# Reading the interface of a minibinder with a bacterial LPXTG-motif cell wall anchor domain

Target, an LPXTG-motif cell wall anchor domain: MVRRLMLMTLALLAVVGLSTPQASKAATMNYVRVMHASPDAPAVDIFVDGKAVLTSVPFFALSGQLALPDGTYTIDIAPAGAGVAASVFETKLTLEGGYTGTVAAVGSLGLGNFDVKLYEDNYSMTGAGMSRVRVIHGSPDAPAVDIKIAGTQNVVVKGAKFGDAATLEVPAGTYSFDISPAGSSTVLFTTPALRFESGWGYSLVASGFASKNFWVQSRVDMVK

Starting minibinder, 88 residues: MKKKDIKELKKKLKEGKDPVFYLDENGNPVIEVDGKKFYLIPESPGEKEDIKELFSLLQGYPEIEPNMGYDKEKEVYYIYAIKKEEEE

This is the structural model for those sequences.
Amino acid sequence: MVRRLMLMTLALLAVVGLSTPQASKAATMNYVRVMHASPDAPAVDIFVDGKAVLTSVPFFALSGQLALPDGTYTIDIAPAGAGVAASVFETKLTLEGGYTGTVAAVGSLGLGNFDVKLYEDNYSMTGAGMSRVRVIHGSPDAPAVDIKIAGTQNVVVKGAKFGDAATLEVPAGTYSFDISPAGSSTVLFTTPALRFESGWGYSLVASGFASKNFWVQSRVDMVK
Amino acid sequence: MKKKDIKELKKKLKEGKDPVFYLDENGNPVIEVDGKKFYLIPESPGEKEDIKELFSLLQGYPEIEPNMGYDKEKEVYYIYAIKKEEEE
């Protein structure tokens, strides 16, 4: 494994030093991961206030945590190697108070709904015997959906639209989920059996095009 | 990887054989089980039920991130796994 993220983290700390806060006051640090979940975007370079912090991030990639002090940051996303002036998407993100989150590129350049979403990450302990499961609707051409535990009437997510995330705590165990258009009993997709360990946290990301190349991604966010 | 390799890897994991996950000298992710190397690099096609079951099995290992895809036009299922970067 390459430690390129640590080198970029050191560069970010130098930027904090250029802001010249008093050395005796510790900056409040916030932690974000970057996820590329846009199925028709190329590999990208990501800039914070004009400086590249991640390069050549392909679809599916999830970075380690980046540490940033409290602040409002201009985020630019450009095709890998094209430089910040070729940014195809710019946004501002405010991070404060020890925030932990995932900055996700979602949506489709071709459909015109490419976006950058910030999802708060929860690393707190689960309840006893429980697992934490976050679902992210990252499929740019899929409708709003309901998600239920397969073979039951138990709706665990209702009306999740593109870009939404929902976080559940469920008893540890093995589950399959049925995904239906919101308000419909028609099952569009039943997930494989998914194993959720007690005290662990997971993200399940529906990505890709529902009409073409659909993907289900599983990530382990937290282990007990 | 070929369809038969996906079936074989699935079978070995179901039998409780312990995998080892690593990157080879070229940076390619490798799952080694029972002395055999399996390269789950992008877009390894397989039978639907094999892919679904292998996805479920791999999801139980925190070192890797499995991905399951479906190409609706070709009606083909894909799987690949990424070795998770260690957190600092």

The site lies mainly on strands near the target's C-terminus. Binder strand 4 pairs with target Phe214, Val216 and Ser218 through backbone hydrogen bonds. Binder helix 2 lies against target Pro192 to Arg195, while strand 5 reaches target Phe60 and Trp215.

All structures and outcomes here come from computation, with nothing measured experimentally. Each variant is compared with its parent, the best design up to that point.

## Helix 2 and the paired strands

The first variant combines S56M and Y80M. Binder Ser56 hydrogen-bonds to the backbone of target Ala193, and binder Tyr80 rests on target Phe60 and Trp215. The variant ranks worse and cannot be placed reliably on the target. Methionine lacks both the serine hydroxyl and the tyrosine ring, so either loss could be responsible.

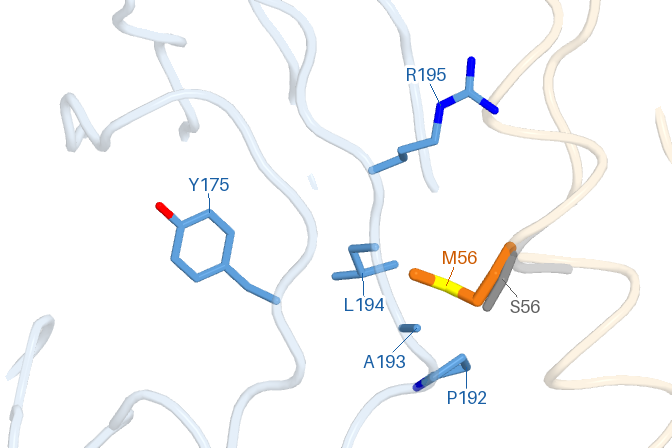
S56M overlaid on the parent's pose, with the old side chain gray, the new one orange, and target residues including Pro192 and Ala193 blue. In every panel, a dashed line is a polar contact in that particular model; the text follows the consensus of the predictions, so the two can differ.

Next come Q59N and M68V. Binder Gln59 touches target Leu194 and hydrogen-bonds to the Arg195 backbone, while binder Met68 meets target Phe189 and Pro192 and pairs with Val216. This pair also ranks worse, with an uncertain pose. Both replacements are shorter and may fall short of their partners.

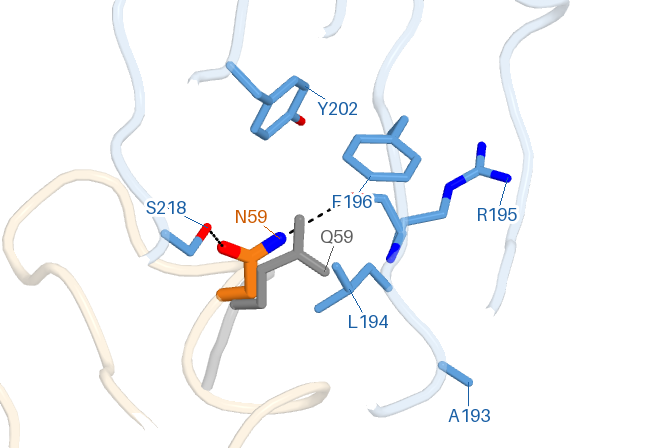
Q59N beside target Leu194, Arg195 and Ser218.

L23N changes a binder residue with no lasting target contact, and Y70N changes one whose backbone pairs with target Phe214. Together they rank far better and become the parent. Binder Asn70 keeps the pairing and adds a side-chain hydrogen bond to the Phe214 backbone. Binder Pro62 gains target Val220 and Val223, and binder Asn67 bonds to target Gln217, although binder Met68 leaves target Phe189. A better-seated strand may explain the gain, but neither substitution is tested alone.

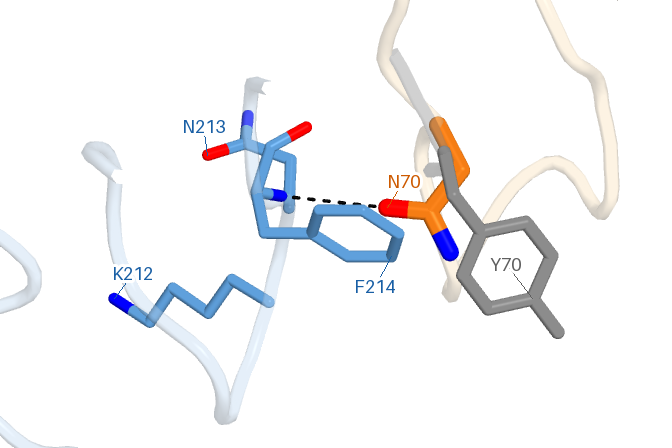
Y70N beside target Lys212, Asn213 and Phe214.

F55Y is paired with E87L. Binder Phe55 nestles among target Pro192, Leu194, Val216 and Ser218, whereas binder Glu87 has no consistent partner. The result ranks far worse, and no dependable complex emerges. Plausibly, this largely nonpolar patch has trouble accommodating an added hydroxyl, though E87L may contribute.

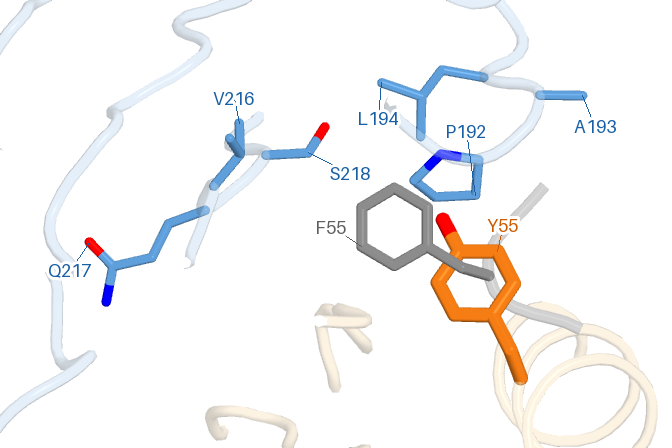
F55Y among target Pro192, Leu194, Val216 and Ser218.

## The rim and the ends of strand 4

K52T alters a lysine that lies on target Pro192 and bonds to the Thr190 backbone, while E85F alters a glutamate that grazes target Gly64. The variant ranks worse. Binder Thr52 retains only Pro192, and binder Phe85 merely brushes target Leu5 and Leu62 to Gly64. The binder shifts, and its Asn70 loses the side-chain bond to target Phe214. The glancing new contacts probably do not repay the lost hydrogen bonds.

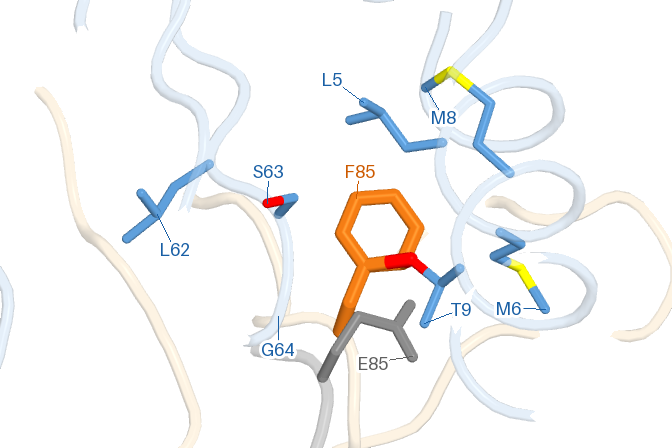
E85F near target Leu5, Leu62, Ser63 and Gly64.

G27D, alone, replaces a strand 2 glycine that makes no stable target contact. It ranks better and is carried forward. Binder Asp27 has no regular partner either, though binder Glu65 now touches target Gln217 and binder Asp71 touches target Asn213. The effect seems indirect, and the contacts do not show how it arises.

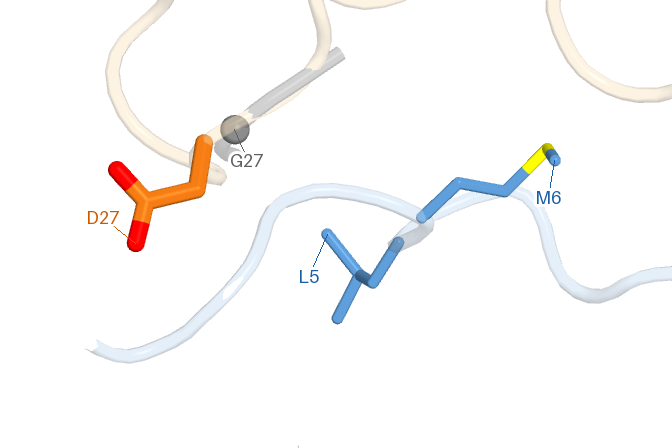
G27D with target Leu5 and Met6.

D71Q then replaces the aspartate lying against target Asn213. This single substitution ranks far worse and leaves the binder's placement unresolved. The shorter, charged side chain may help shape the end of strand 4, although its target contact alone hardly explains so large an effect.

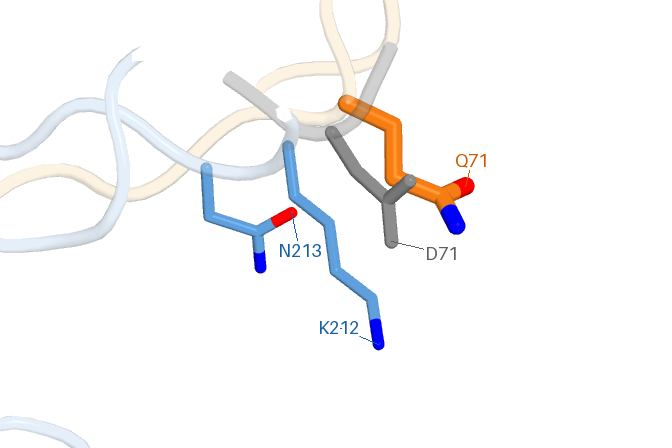
D71Q overlaid on the parent's pose, beside target Lys212 and Asn213.

G60R and N67A arrive together. Binder Gly60 skims target Trp200 and Val220, while binder Asn67 sits against target Phe60, Trp215 and Gln217, hydrogen-bonding to the last. The combination ranks better and becomes the parent. Binder Ala67 keeps these neighbours without the hydrogen bond, binder Arg60 approaches the like charge of target Arg195, and some packing elsewhere is lost. A small nonpolar residue may suit the aromatic patch, or arginine may favor the helix more than glycine does.

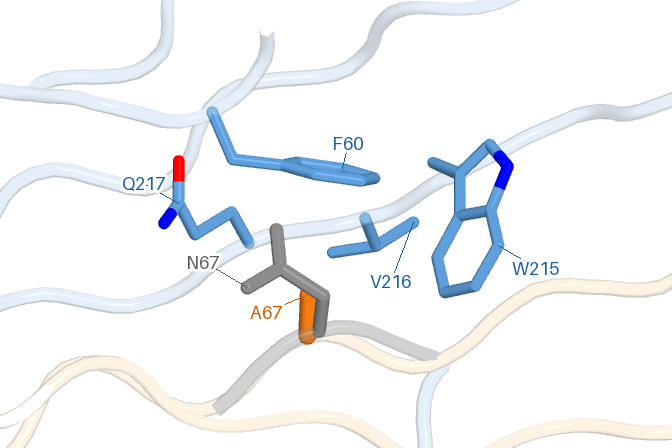
N67A against target Phe60, Trp215 and Gln217.

N26D and D27Q alter the edge where binder Asn26 touches target Arg4 and binder Asp27 now grazes target Arg3 and Arg4. The ranking is about the same, so the parent stays. Neither new residue holds a target contact, suggesting that these peripheral encounters matter little.

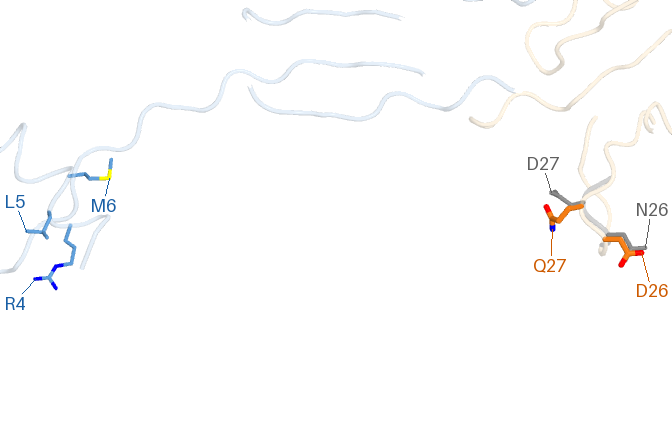
N26D and D27Q near target Arg4, Leu5 and Met6.

## Packing on either side of the sheet

F55M and Y78F change two binder rings: Phe55, on target Pro192, Leu194 and Ser218, and Tyr78, on target Trp215. The variant ranks worse. Binder Met55 keeps only Pro192, binder Phe78 disengages, and in the shifted pose binder Pro66 no longer packs against target Ser218. Methionine may fill the patch less well than phenylalanine, though the change at 78 could share the blame.

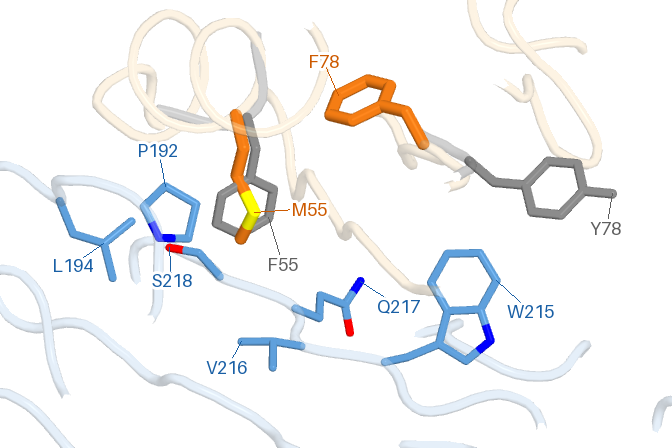
F55M and Y78F with target Pro192, Leu194, Trp215 and Ser218.

With N26Q and Y78M, the contacts at stake are those to target Arg4 and Trp215, respectively. This variant ranks about level with the parent and is not kept. Binder Gln26 loses Arg4, but binder Met78 still meets Trp215, now joined by binder Tyr80. Position 78 apparently does not require a ring.

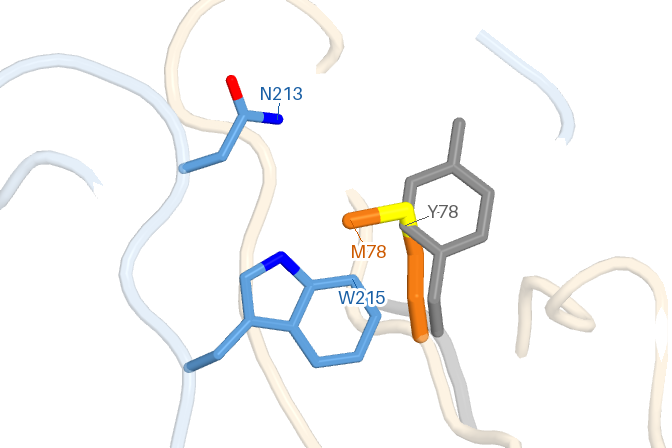
Y78M beside target Asn213 and Trp215.

P62A replaces a loop proline lodged against target Trp200, Val220 and Val223, and E87V replaces a glutamate just within reach of target Gln65. The pair ranks far worse, with no trustworthy pose. Losing proline's packing and rigidity is a plausible cause. However, both variants that make position 87 hydrophobic fare badly, so that change cannot be dismissed.

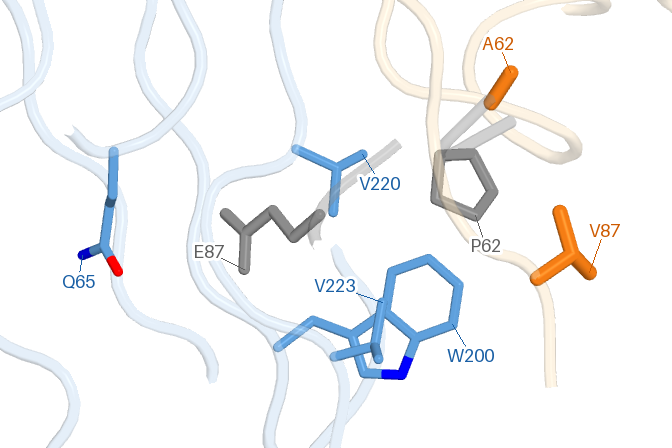
P62A and E87V overlaid on the parent's pose, with target Gln65, Trp200, Val220 and Val223.

E25D falls at a position without a regular target partner, while Y80N removes the ring resting on target Phe60. The ranking hardly moves, and the parent is retained. Binder Asp25 stays unengaged, and binder Asn80 only skims target Phe60 and Trp215. Either the ring is dispensable or new packing elsewhere, such as binder Gln59 on target Ser218, compensates.

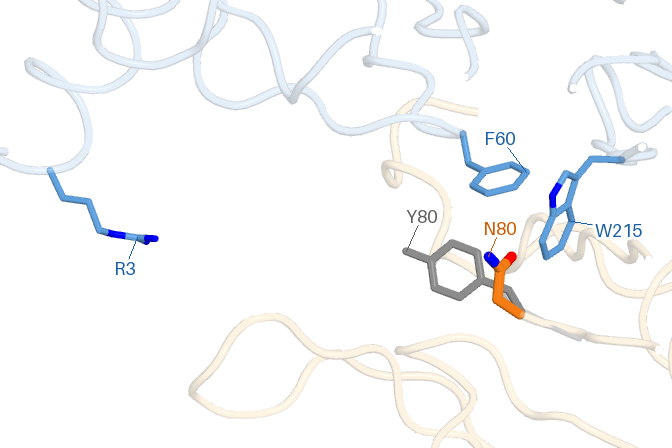
Y80N near target Arg3, Phe60 and Trp215.

F55D and M68I change residues that converge on target Pro192. Binder Phe55 also covers target Leu194 and Ser218, and binder Met68 pairs with target Val216. The variant ranks far worse, and its position on the target is uncertain. Burying a charge here is probably costly, and branched isoleucine may not match methionine's reach.

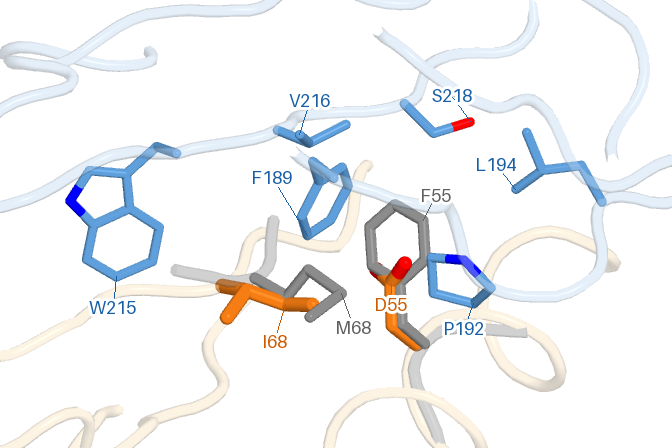
F55D and M68I overlaid on the parent's pose, with target Phe189, Pro192, Leu194 and Val216.

## Strands 4 and 5 at the aromatic patch

N70Y restores the original tyrosine opposite target Phe214, and Y80K replaces the tyrosine on target Phe60. This variant ranks better and becomes the parent. Binder Tyr70 keeps the backbone pairing, binder Lys80 contacts target Phe60 and Trp215, and binder Glu65 gains a hydrogen bond to target Gln217. Lysine's long chain and positive charge can both suit aromatic rings, though its contribution is not isolated. Asparagine at 70 is evidently not essential in this setting.

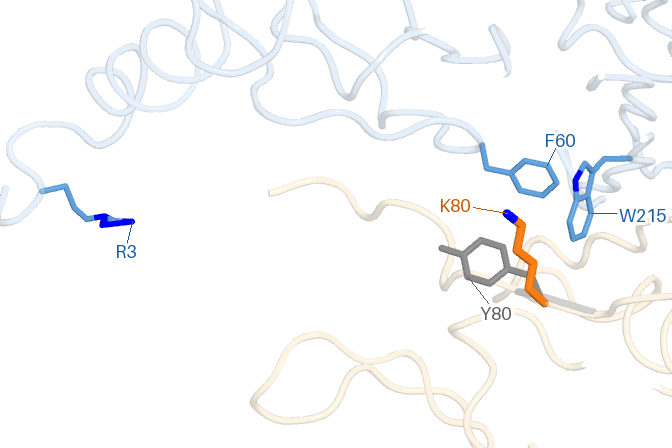
Y80K near target Arg3, Phe60 and Trp215.

E65D shortens the glutamate that bonds to target Gln217 and forms a salt bridge with Arg219, while A67P replaces the alanine on target Phe60, Trp215 and Gln217. The pair ranks worse. Binder Asp65 keeps the salt bridge and binder Pro67 keeps its neighbours. Despite some new contacts elsewhere, packing is lost between binder Pro66 and target Ser218, and between binder Lys80 and target Trp215. A second consecutive proline may strain the strand, but the contacts give no clear answer.

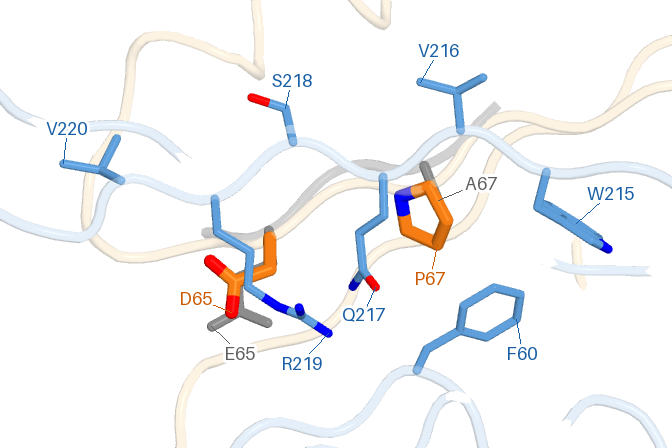
E65D and A67P with target Phe60, Trp215, Gln217 and Arg219.

## The whole interface

The best design carries L23N, G27D, G60R, N67A and Y80K, with its original Tyr70 restored. It ranks far better than the start, and its interface is predicted with confidence.

Final sequence: MKKKDIKELKKKLKEGKDPVFYNDENDNPVIEVDGKKFYLIPESPGEKEDIKELFSLLQRYPEIEPAMGYDKEKEVYYIKAIKKEEEE

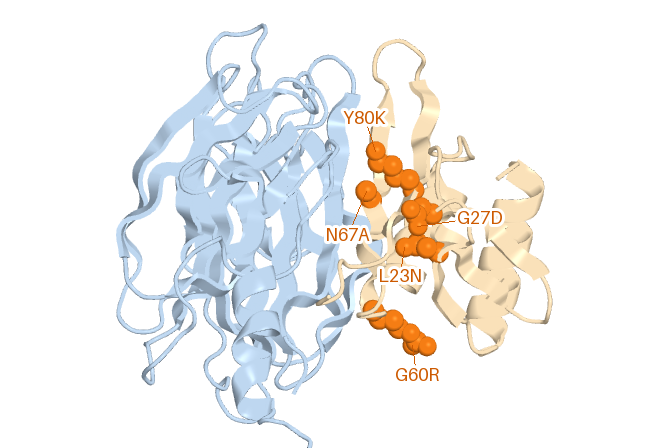
The final complex, with the target pale blue, the binder pale orange, and side chains that differ from the start as orange spheres.

The predictions favor a binder strand paired along target Lys212 to Ser218, with packing on both sides. Around target Pro192, they favor binder Phe55 and the long, flexible Met68, supported by hydrogen bonds from binder Ser56 and Gln59 to the target backbone. At target Phe60 and Trp215, they favor a small binder Ala67 and a long Lys80, with tyrosine or methionine at 78. Binder Pro62 against target Trp200, binder Glu65 against target Arg219, and binder Asp71 against target Asn213 complete the modelled interface. Binder positions 25 and 26 appear tolerant, position 70 accepts tyrosine or asparagine, and aspartate is preferred to glycine at 27.

The predictions argue against replacing binder Phe55 or Pro62, branching position 68, shortening 52 or 59, placing proline at 67 or glutamine at 71, and making 85 or 87 hydrophobic. Of these warnings, only the one at 71 rests on an isolated substitution, and the rest are inferred from pairs.